An antibody Fv against a HicA family toxin

A binder at this site faced a mixed surface, with hydrophobic side chains that favor burial lying among charged and polar groups that need water or a partner. The surface, formed mainly by helices and strands, belonged to a bacterial HicA family toxin from a type II toxin-antitoxin system. All structures and all verdicts on binding were computed rather than measured.

Target sequence: MTKSRKLLDRIRNNPKAVSFDDLDKALRDCGFTRRQPRGGSSHYFYTYGEQTLSVPYKRPYVREIYVKHALALIEQAMEEDV

Starting design: VH: EVQLVQSGAEVKKPGASVKVSCKASGYTFRYYFYHWVRQAPGQGLEWIGYIYPKYGWITYRRKFQGRVTMTADTSTSTVYMELSSLRSEDTAVYYCARGELGTFPGTLAYWGQGTLVTVSS VL: DVQVTQSPSSLSASVGDRVTITCRSSQSVTNLFGKDLLSWYLHKPGKAPQLLIYEASTRASGVPDRFSGSGSGTDFTLTISSLQPEDFATYYCQQDQDDPFTFGQGTKVEIK

A model of the two together, with the target as the first chain:
Amino acid sequence: MTKSRKLLDRIRNNPKAVSFDDLDKALRDCGFTRRQPRGGSSHYFYTYGEQTLSVPYKRPYVREIYVKHALALIEQAMEEDV
Amino acid sequence: EVQLVQSGAEVKKPGASVKVSCKASGYTFRYYFYHWVRQAPGQGLEWIGYIYPKYGWITYRRKFQGRVTMTADTSTSTVYMELSSLRSEDTAVYYCARGELGTFPGTLAYWGQGTLVTVSS
Amino acid sequence: DVQVTQSPSSLSASVGDRVTITCRSSQSVTNLFGKDLLSWYLHKPGKAPQLLIYEASTRASGVPDRFSGSGSGTDFTLTISSLQPEDFATYYCQQDQDDPFTFGQGTKVEIK
């Protein structure tokens, strides 16, 4: 069991209480490329193939709906169709 | 091809419950959010809630909280919406719809054909 | 909750007319990606709603180019450049940024 799976399980079980750092790690561990904010923006951009996410740096938690969508996209990216 | 096929029309009395089904085909069922939207006669579209079957994530619009239950059966690729304590104002066509992944949580590109639920004394 | 209000509630038009429908949200519908999450749907009795426009201005697959969307923030417009017989329907805007995903009250486009 990897640290990446443990993190994803934690996010799945409580998407209301996910820090930016946890979501960032989950996205990057799954192959999303992070781009730094431009011009002092608090937003980070993540890409995987044609998919793009913009996640604001926010404490203590990122909004639940964005966490749910990010995790759903991560899960799809990690699963390959046979 | 993406398809959402809903169960047939229902007639109910006030105080009863109704359970509408929505069977998905043409894609991998568990990757998507499934929404329910209704339209009462002479009225606009009203969002009820969604379910994400893989993890059982559910959100209900507050007005329906306590009367609506959404479930999913991955083995049959089917989502359900049950509405209890029916009133005459619940008479409507009920639609299931599939949301997209990623950046577009509420954009509904694929819809079931609709299920008419009539609540009459 | 974000409210969306359409104008007009109904209109009468002839085939070939230019039709404009407006939608105003009570709060900005810009998401964390900088996109305006406002969608437009066409709905005919007895049929499922059809997505026309998403992200304020992007046409859905298979939607004719006579349909266009514009606007940003709180003020949005759907334009039909040359109304066709199949376009007589009720049109809805929807904010799809956050739950509850609220719809406008609808605009019925009728034959003059």
């Amino acid at each position: 069991m990897t640290k990446s799976r443990k993190l994803l399980d934690r996010i799945r079980n409580n998407p209301k209480a996910v820090s930016f750092d946890d979501l960032d790690k989950a996205l990057r561990d799954c192959g999303f490329t992070r781009r730094q904010p431009r011009g002092g923006s608090s937003h980070y951009f993540y890409t995987y193939g044609e998919q793009t996410l913009s996640v604001p740096y926010k404490r203590p938690y990122v909004r639940e709906i964005y966490v749910k969508h990010a995790l759903a996209l991560i899960e799809q990216a990690m699963e390959e169709d046979v | 091809e993406v398809q959402l096929v809903q169960s047939g029309a229902e007639v109910k009395k006030p105080g009863a419950s109704v359970k509408v089904s929505c069977k998905a085909s043409g894609y991998t069922f568990r990757y998507y959010f499934y929404h329910w939207v209704r339209q009462a006669p002479g009225q606009g579209l009203e969002w009820i809630g969604y379910i994400y079957p893989k993890y059982g994530w559910i959100t209900y619009r507050r007005k329906f909280q306590g009367r609506v239950t959404m479930t999913a059966d991955t083995s049959t690729s089917t989502v359900y919406m049950e509405l209890s304590s029916l009133r005459s104002e619940d008479t409507a066509v009920y639609y299931c719809a599939r949301g997209e992944l990623g950046t577009f949580p509420g954009t509904l590109a694929y819809w079931g054909q609709g299920t008419l639920v009539t609540v009459s004394s | 909750d974000v409210q969306v209000t359409q104008s007009p509630s109904s209109l009468s038009a002839s085939v070939g007319d230019r039709v404009t429908i407006t939608c105003r949200s009570s709060q900005s519908v810009t998401n964390l990606f900088g996109k305006d999450l406002l969608s437009w749907y066409l709905h005919k009795p007895g049929k499922a709603p059809q997505l026309l426009i998403y992200e304020a201005s992007t046409r859905a697959s298979g939607v004719p180019d006579r349909f266009s969307g514009s606007g940003s923030g709180t003020d949005f417009t759907l334009t039909i450049s040359s109304l066709q017989p199949e376009d007589f329907a009720t049109y809805y805007c929807q904010q799809d940024q956050d739950d509850p995903f609220t719809f406008g009250q609808g605009t019925k486009v009728e034959i003059k």

Residues were numbered sequentially along each chain, without an antibody numbering scheme.

The first mutant, with tryptophan in place of heavy Tyr52 and leucine in place of heavy Pro105, made predicted binding weaker than that of the starting design. The tyrosine, in CDR-H2, had rested on target Ala72, and the proline, in CDR-H3, on target Ile65 and His69. The mutant could not be placed reliably on the toxin. Larger side chains may have crowded this helical face, but neither change was tested alone.

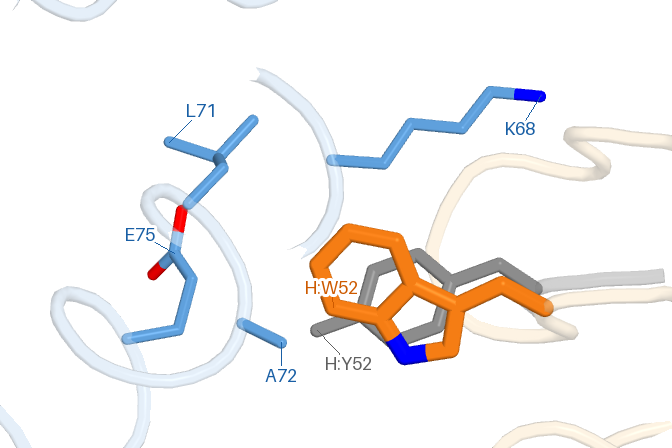
Tryptophan in place of heavy Tyr52 near target Lys68, Leu71, Ala72 and Glu75, with the old side chain gray, the new one orange and target residues blue. In every panel, a dashed line is a polar contact in that particular model; the description keeps to bonds found in a majority of the models.

With aspartate in place of heavy Trp57, computed affinity declined from that of the starting design. This CDR-H2 tryptophan had lain against target Arg12, Pro15, Lys68 and Leu71 while hydrogen bonding to the Arg12 backbone. No dependable structure emerged for the mutant, though a short, charged side chain seemed a poor cover for so much hydrocarbon.

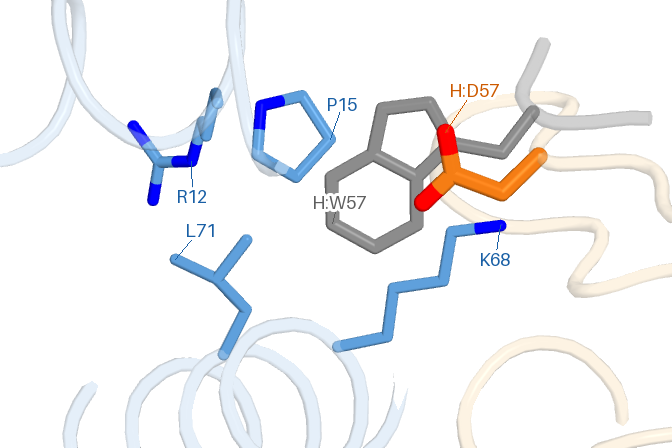
Aspartate in place of heavy Trp57, with target Arg12, Pro15, Lys68 and Leu71.

Leucine in place of light Phe33 had essentially no effect on predicted binding. In CDR-L1, the ring had touched target Ser54, whereas leucine met target Phe45. Elsewhere, heavy Phe33 lost contact with target His69. An aliphatic group apparently served about as well as a ring against the target's strands, and the starting design stayed.

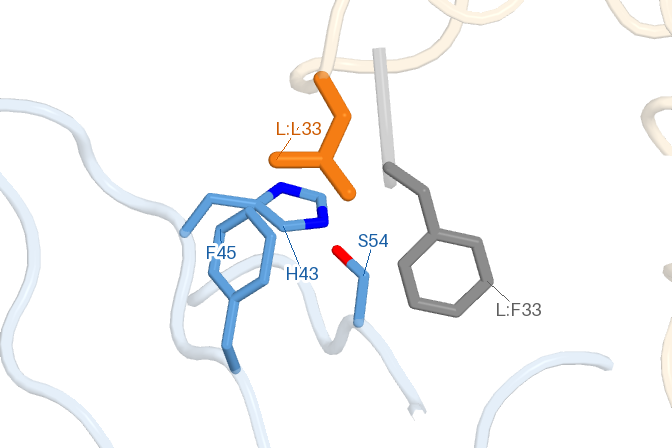
Leucine in place of light Phe33 near target His43, Phe45 and Ser54, with the old binder laid onto the new pose.

The binder bearing isoleucine in place of light Phe33 was predicted to perform like the starting design. Isoleucine kept the contact with target Ser54 and also reached target His43 and Phe45. Touching more residues brought no evident advantage, and the change was set aside.

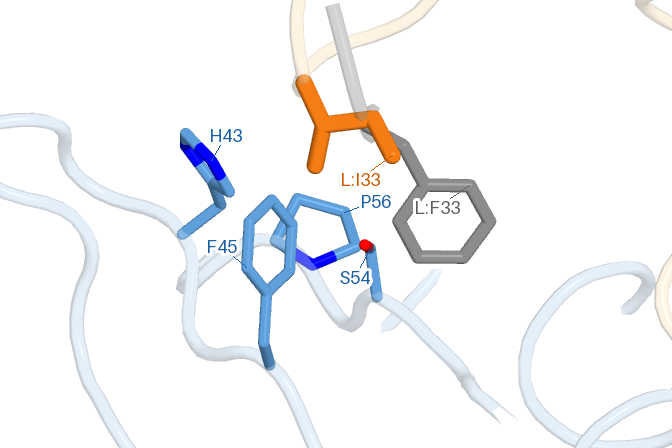
Isoleucine in place of light Phe33 near target His43, Phe45, Ser54 and Pro56, with the old binder laid onto the new pose.

The next mutant had phenylalanine in place of light Thr30, and the computed verdict was strongly stabilizing for binding. Neither residue at this CDR-L1 position touched the target consistently, so direct contact did not explain the gain. Elsewhere, the backbone of heavy Leu101 gained a hydrogen bond to target His69, heavy Phe104 settled against target Ile65, and heavy Phe33 lost contact with target His69. The ring may have altered its own loop and thereby the seating of the whole Fv. This became the best design so far.

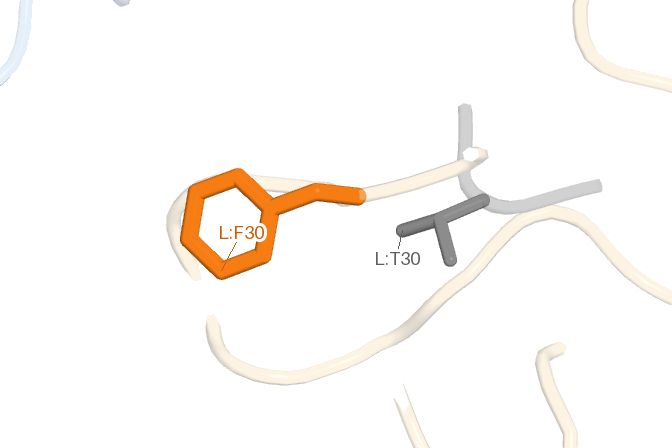
Phenylalanine in place of light Thr30, with no target residue near enough to be drawn.

On this new background, leucine in place of light Phe33 left predicted binding about the same. Phenylalanine had met target Phe45 and Ser54, and leucine met both along with target Thr52. The position again seemed tolerant of another hydrophobic shape, and phenylalanine was retained.

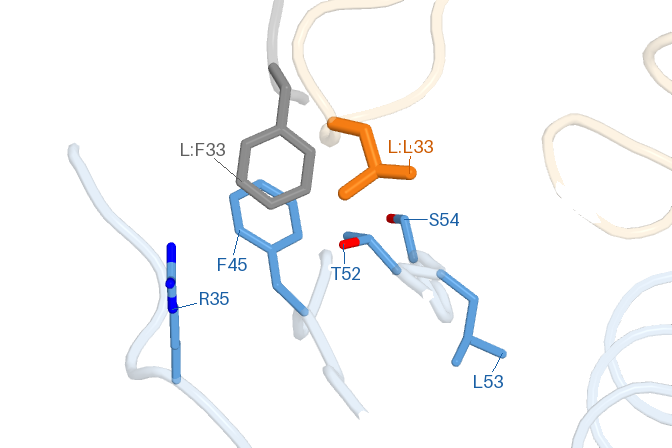
Leucine in place of light Phe33, with target Phe45, Thr52, Leu53 and Ser54.

With serine in place of heavy Trp57, modelled affinity fell far below that of the best design so far. The mutant gave no trustworthy bound arrangement. Serine can donate a hydrogen bond, but it was probably too short to reach the target Arg12 backbone or to span target Pro15, Lys68 and Leu71 as tryptophan had.

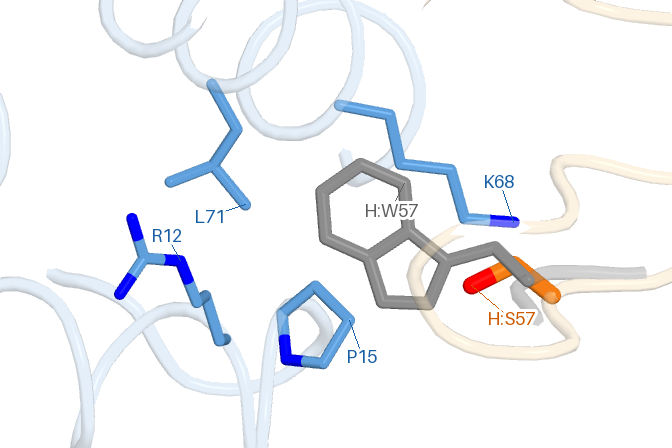
Serine in place of heavy Trp57, with target Arg12, Pro15, Lys68 and Leu71.

Tyrosine in place of light Gln97 weakened predicted binding. The CDR-L3 glutamine had only grazed target Arg63, Ile65 and Tyr66, whereas tyrosine pressed against Arg63 and hydrogen bonded to it. These added contacts did not account for the decline. Accommodating the ring may have cost more than they returned, and the change was dropped.

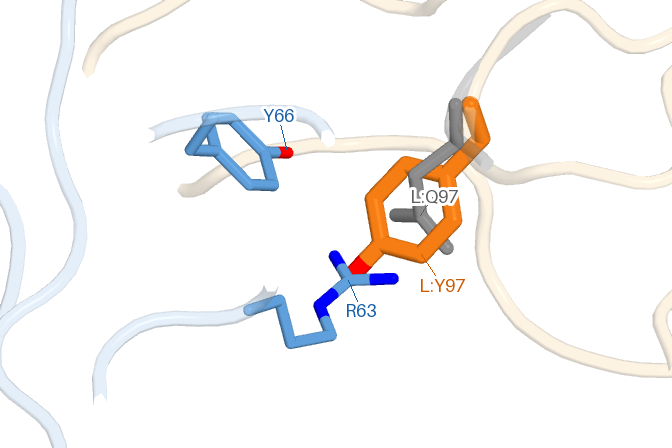
Tyrosine in place of light Gln97, with target Arg63 and Tyr66.

The binder bearing asparagine in place of light Leu32 and proline in place of light Asp99 outperformed the best design so far in predicted binding. In CDR-L1, leucine had rested on target Ser41 and His43, while asparagine only brushed His43. In CDR-L3, aspartate had scarcely reached target Ile65, while proline sat against it. Proline plausibly offered that isoleucine a nonpolar neighbor and stiffened the loop, but the gain could not be assigned to either change alone. Both were carried forward.

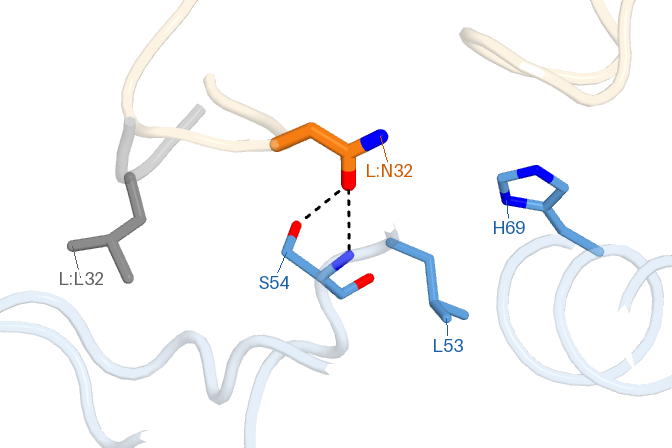
Asparagine in place of light Leu32 near target Leu53, Ser54 and His69, with the old binder laid onto the new pose.

For methionine in place of heavy Trp57, the computed verdict was strongly destabilizing for binding. Tryptophan had still covered target Arg12, Pro15, Lys68 and Leu71, and the mutant's placement was too uncertain to read contacts from. Taken with aspartate and serine, this suggested that hydrophobic character alone was insufficient, and that the patch favored the broad, rigid indole with its hydrogen bond donor.

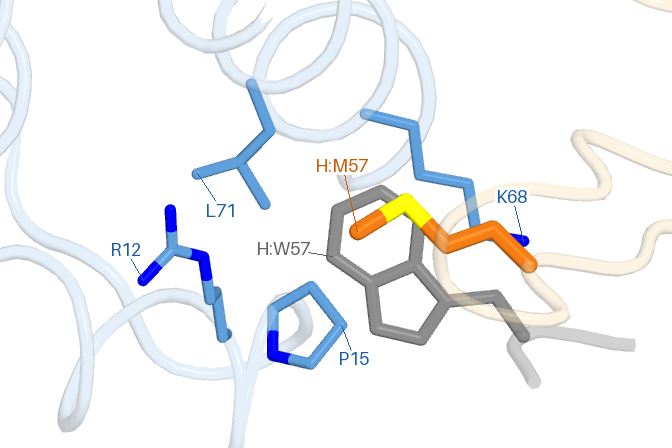
Methionine in place of heavy Trp57, with target Arg12, Pro15, Lys68 and Leu71.

Isoleucine in place of heavy Pro105, together with leucine in place of light Asn32, made predicted binding much weaker. Isoleucine kept proline's contacts with target Ile65 and His69 and added target Lys68. Leucine met target Ser54, where asparagine had skimmed target His43. Light Asn31 gained hydrogen bonds to target His43 and Tyr66, but heavy Phe33 came away from target Ala72 and light Phe101 from target Ile65. The lost aromatic packing may have outweighed the gains, although the two changes were not separated. Neither was kept.

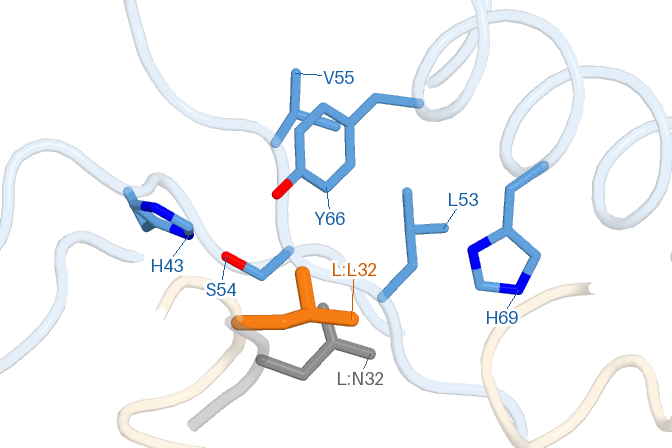
Leucine in place of light Asn32, with target His43, Ser54, Tyr66 and His69.

With isoleucine in place of both light Phe33 and light Phe101, computed affinity dropped steeply from that of the best design so far. The rings had contacted target Phe45 and Ile65, respectively, and no convincing complex was obtained without them. Because isoleucine had been tolerated at light position 33, suspicion fell on position 101 in CDR-L3, though that earlier test used a different background.

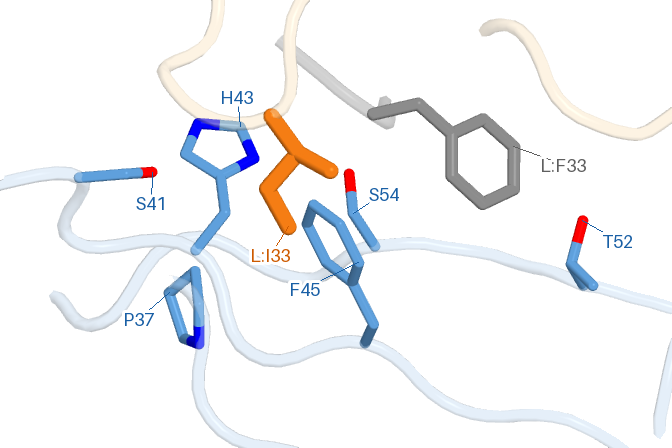
Isoleucine in place of light Phe33 near target His43, Phe45, Thr52 and Ser54, with the mutant laid onto the earlier design's pose.

Glycine in place of light Gln97 improved predicted binding. Glutamine had made only glancing contact with target Arg63, Ile65 and Tyr66, and glycine hardly met Ile65. The new contacts appeared in CDR-L1: light Phe30 reached target Arg63, light Asn31 gained a backbone hydrogen bond with target Tyr66, and light Phe33 met target Leu53. Removing the side chain perhaps let that neighboring loop settle closer. This became the best design so far.

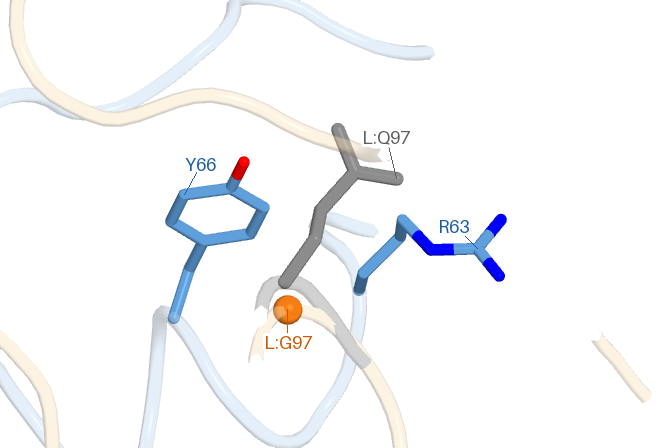
Glycine in place of light Gln97, with target Arg63 and Tyr66.

The binder bearing lysine in place of light Gly97 was predicted to underperform the best design so far by a wide margin. Lysine put a positive charge close to the positive target Arg63. Light Phe30 lost that arginine, light Asn31 lost its backbone hydrogen bond with target Tyr66, and light Phe33 left target Thr52, although light Asn32 and Phe33 gained contact with target His43. Repulsion probably compounded the cost of bulk suggested by glutamine and tyrosine, and glycine stayed.

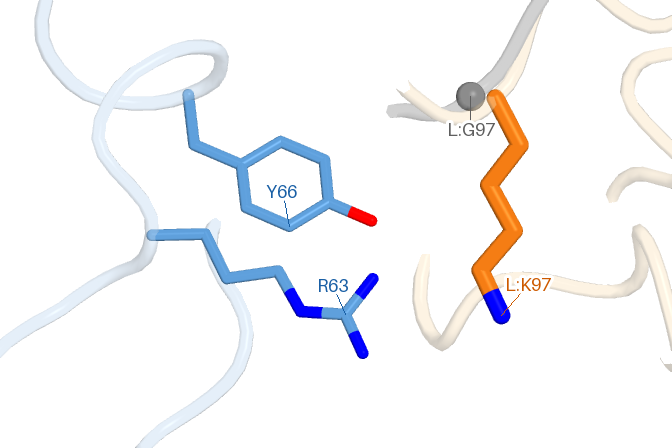
Lysine in place of light Gly97, with target Arg63 and Tyr66.

For phenylalanine in place of heavy Tyr32, the computed verdict was roughly neutral for binding. Removing the hydroxyl in CDR-H1 reduced a hydrogen bond with target Gln76 to a faint contact. That bond apparently contributed little, perhaps because water could replace it. Tyrosine was retained.

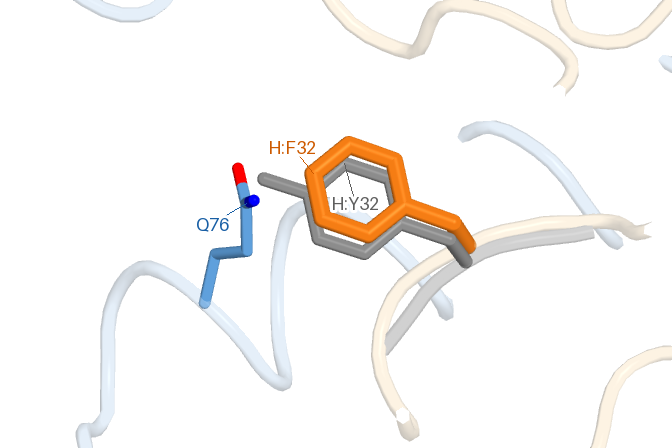
Phenylalanine in place of heavy Tyr32, with target Gln76.

The best design overall carried phenylalanine in place of light Thr30, asparagine in place of light Leu32, glycine in place of light Gln97 and proline in place of light Asp99, with the heavy chain unchanged. Its predicted binding was far better than that of the start.

Final design: VH: EVQLVQSGAEVKKPGASVKVSCKASGYTFRYYFYHWVRQAPGQGLEWIGYIYPKYGWITYRRKFQGRVTMTADTSTSTVYMELSSLRSEDTAVYYCARGELGTFPGTLAYWGQGTLVTVSS VL: DVQVTQSPSSLSASVGDRVTITCRSSQSVFNNFGKDLLSWYLHKPGKAPQLLIYEASTRASGVPDRFSGSGSGTDFTLTISSLQPEDFATYYCQQDGDPPFTFGQGTKVEIK

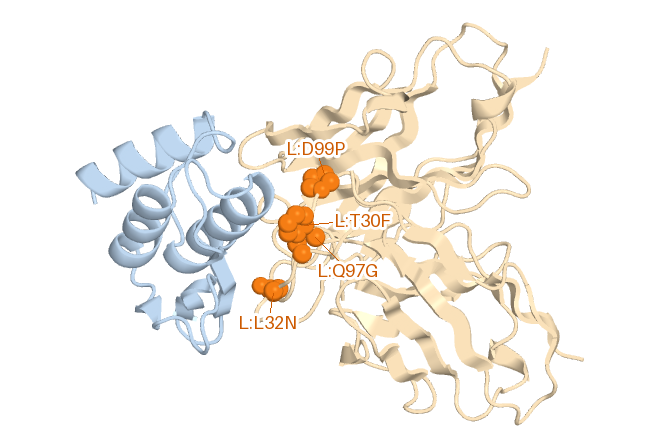
The whole final complex, with the target pale blue, the binder pale orange and side chains that differ from the start as orange spheres.

Taken together, the predictions favored tryptophan at heavy position 57, covering target Arg12, Pro15, Lys68 and Leu71. Along the target's helical face, the favored design placed heavy Phe33, Tyr52 and Leu101 on Ala72, with hydrogen bonds from heavy Tyr55 to target Glu75 and from the heavy Leu101 backbone to target His69. It surrounded target Ile65 with the rings of heavy Tyr50, Phe104 and Pro105 and light Pro99 and Phe101, and paired light Asp98 with target Arg63 in a salt bridge.

In the light chain, the predictions also favored phenylalanine at position 30 and glycine at 97, and accepted phenylalanine, leucine or isoleucine at 33 against the target's strands. Asparagine at 32 and proline at 99 were supported only as a pair. They argued against smaller replacements for heavy Trp57 and against bulk or positive charge at light position 97. With less certainty, since those changes came in pairs, they also discouraged enlarging heavy Tyr52 or Pro105 and removing the ring of light Phe101.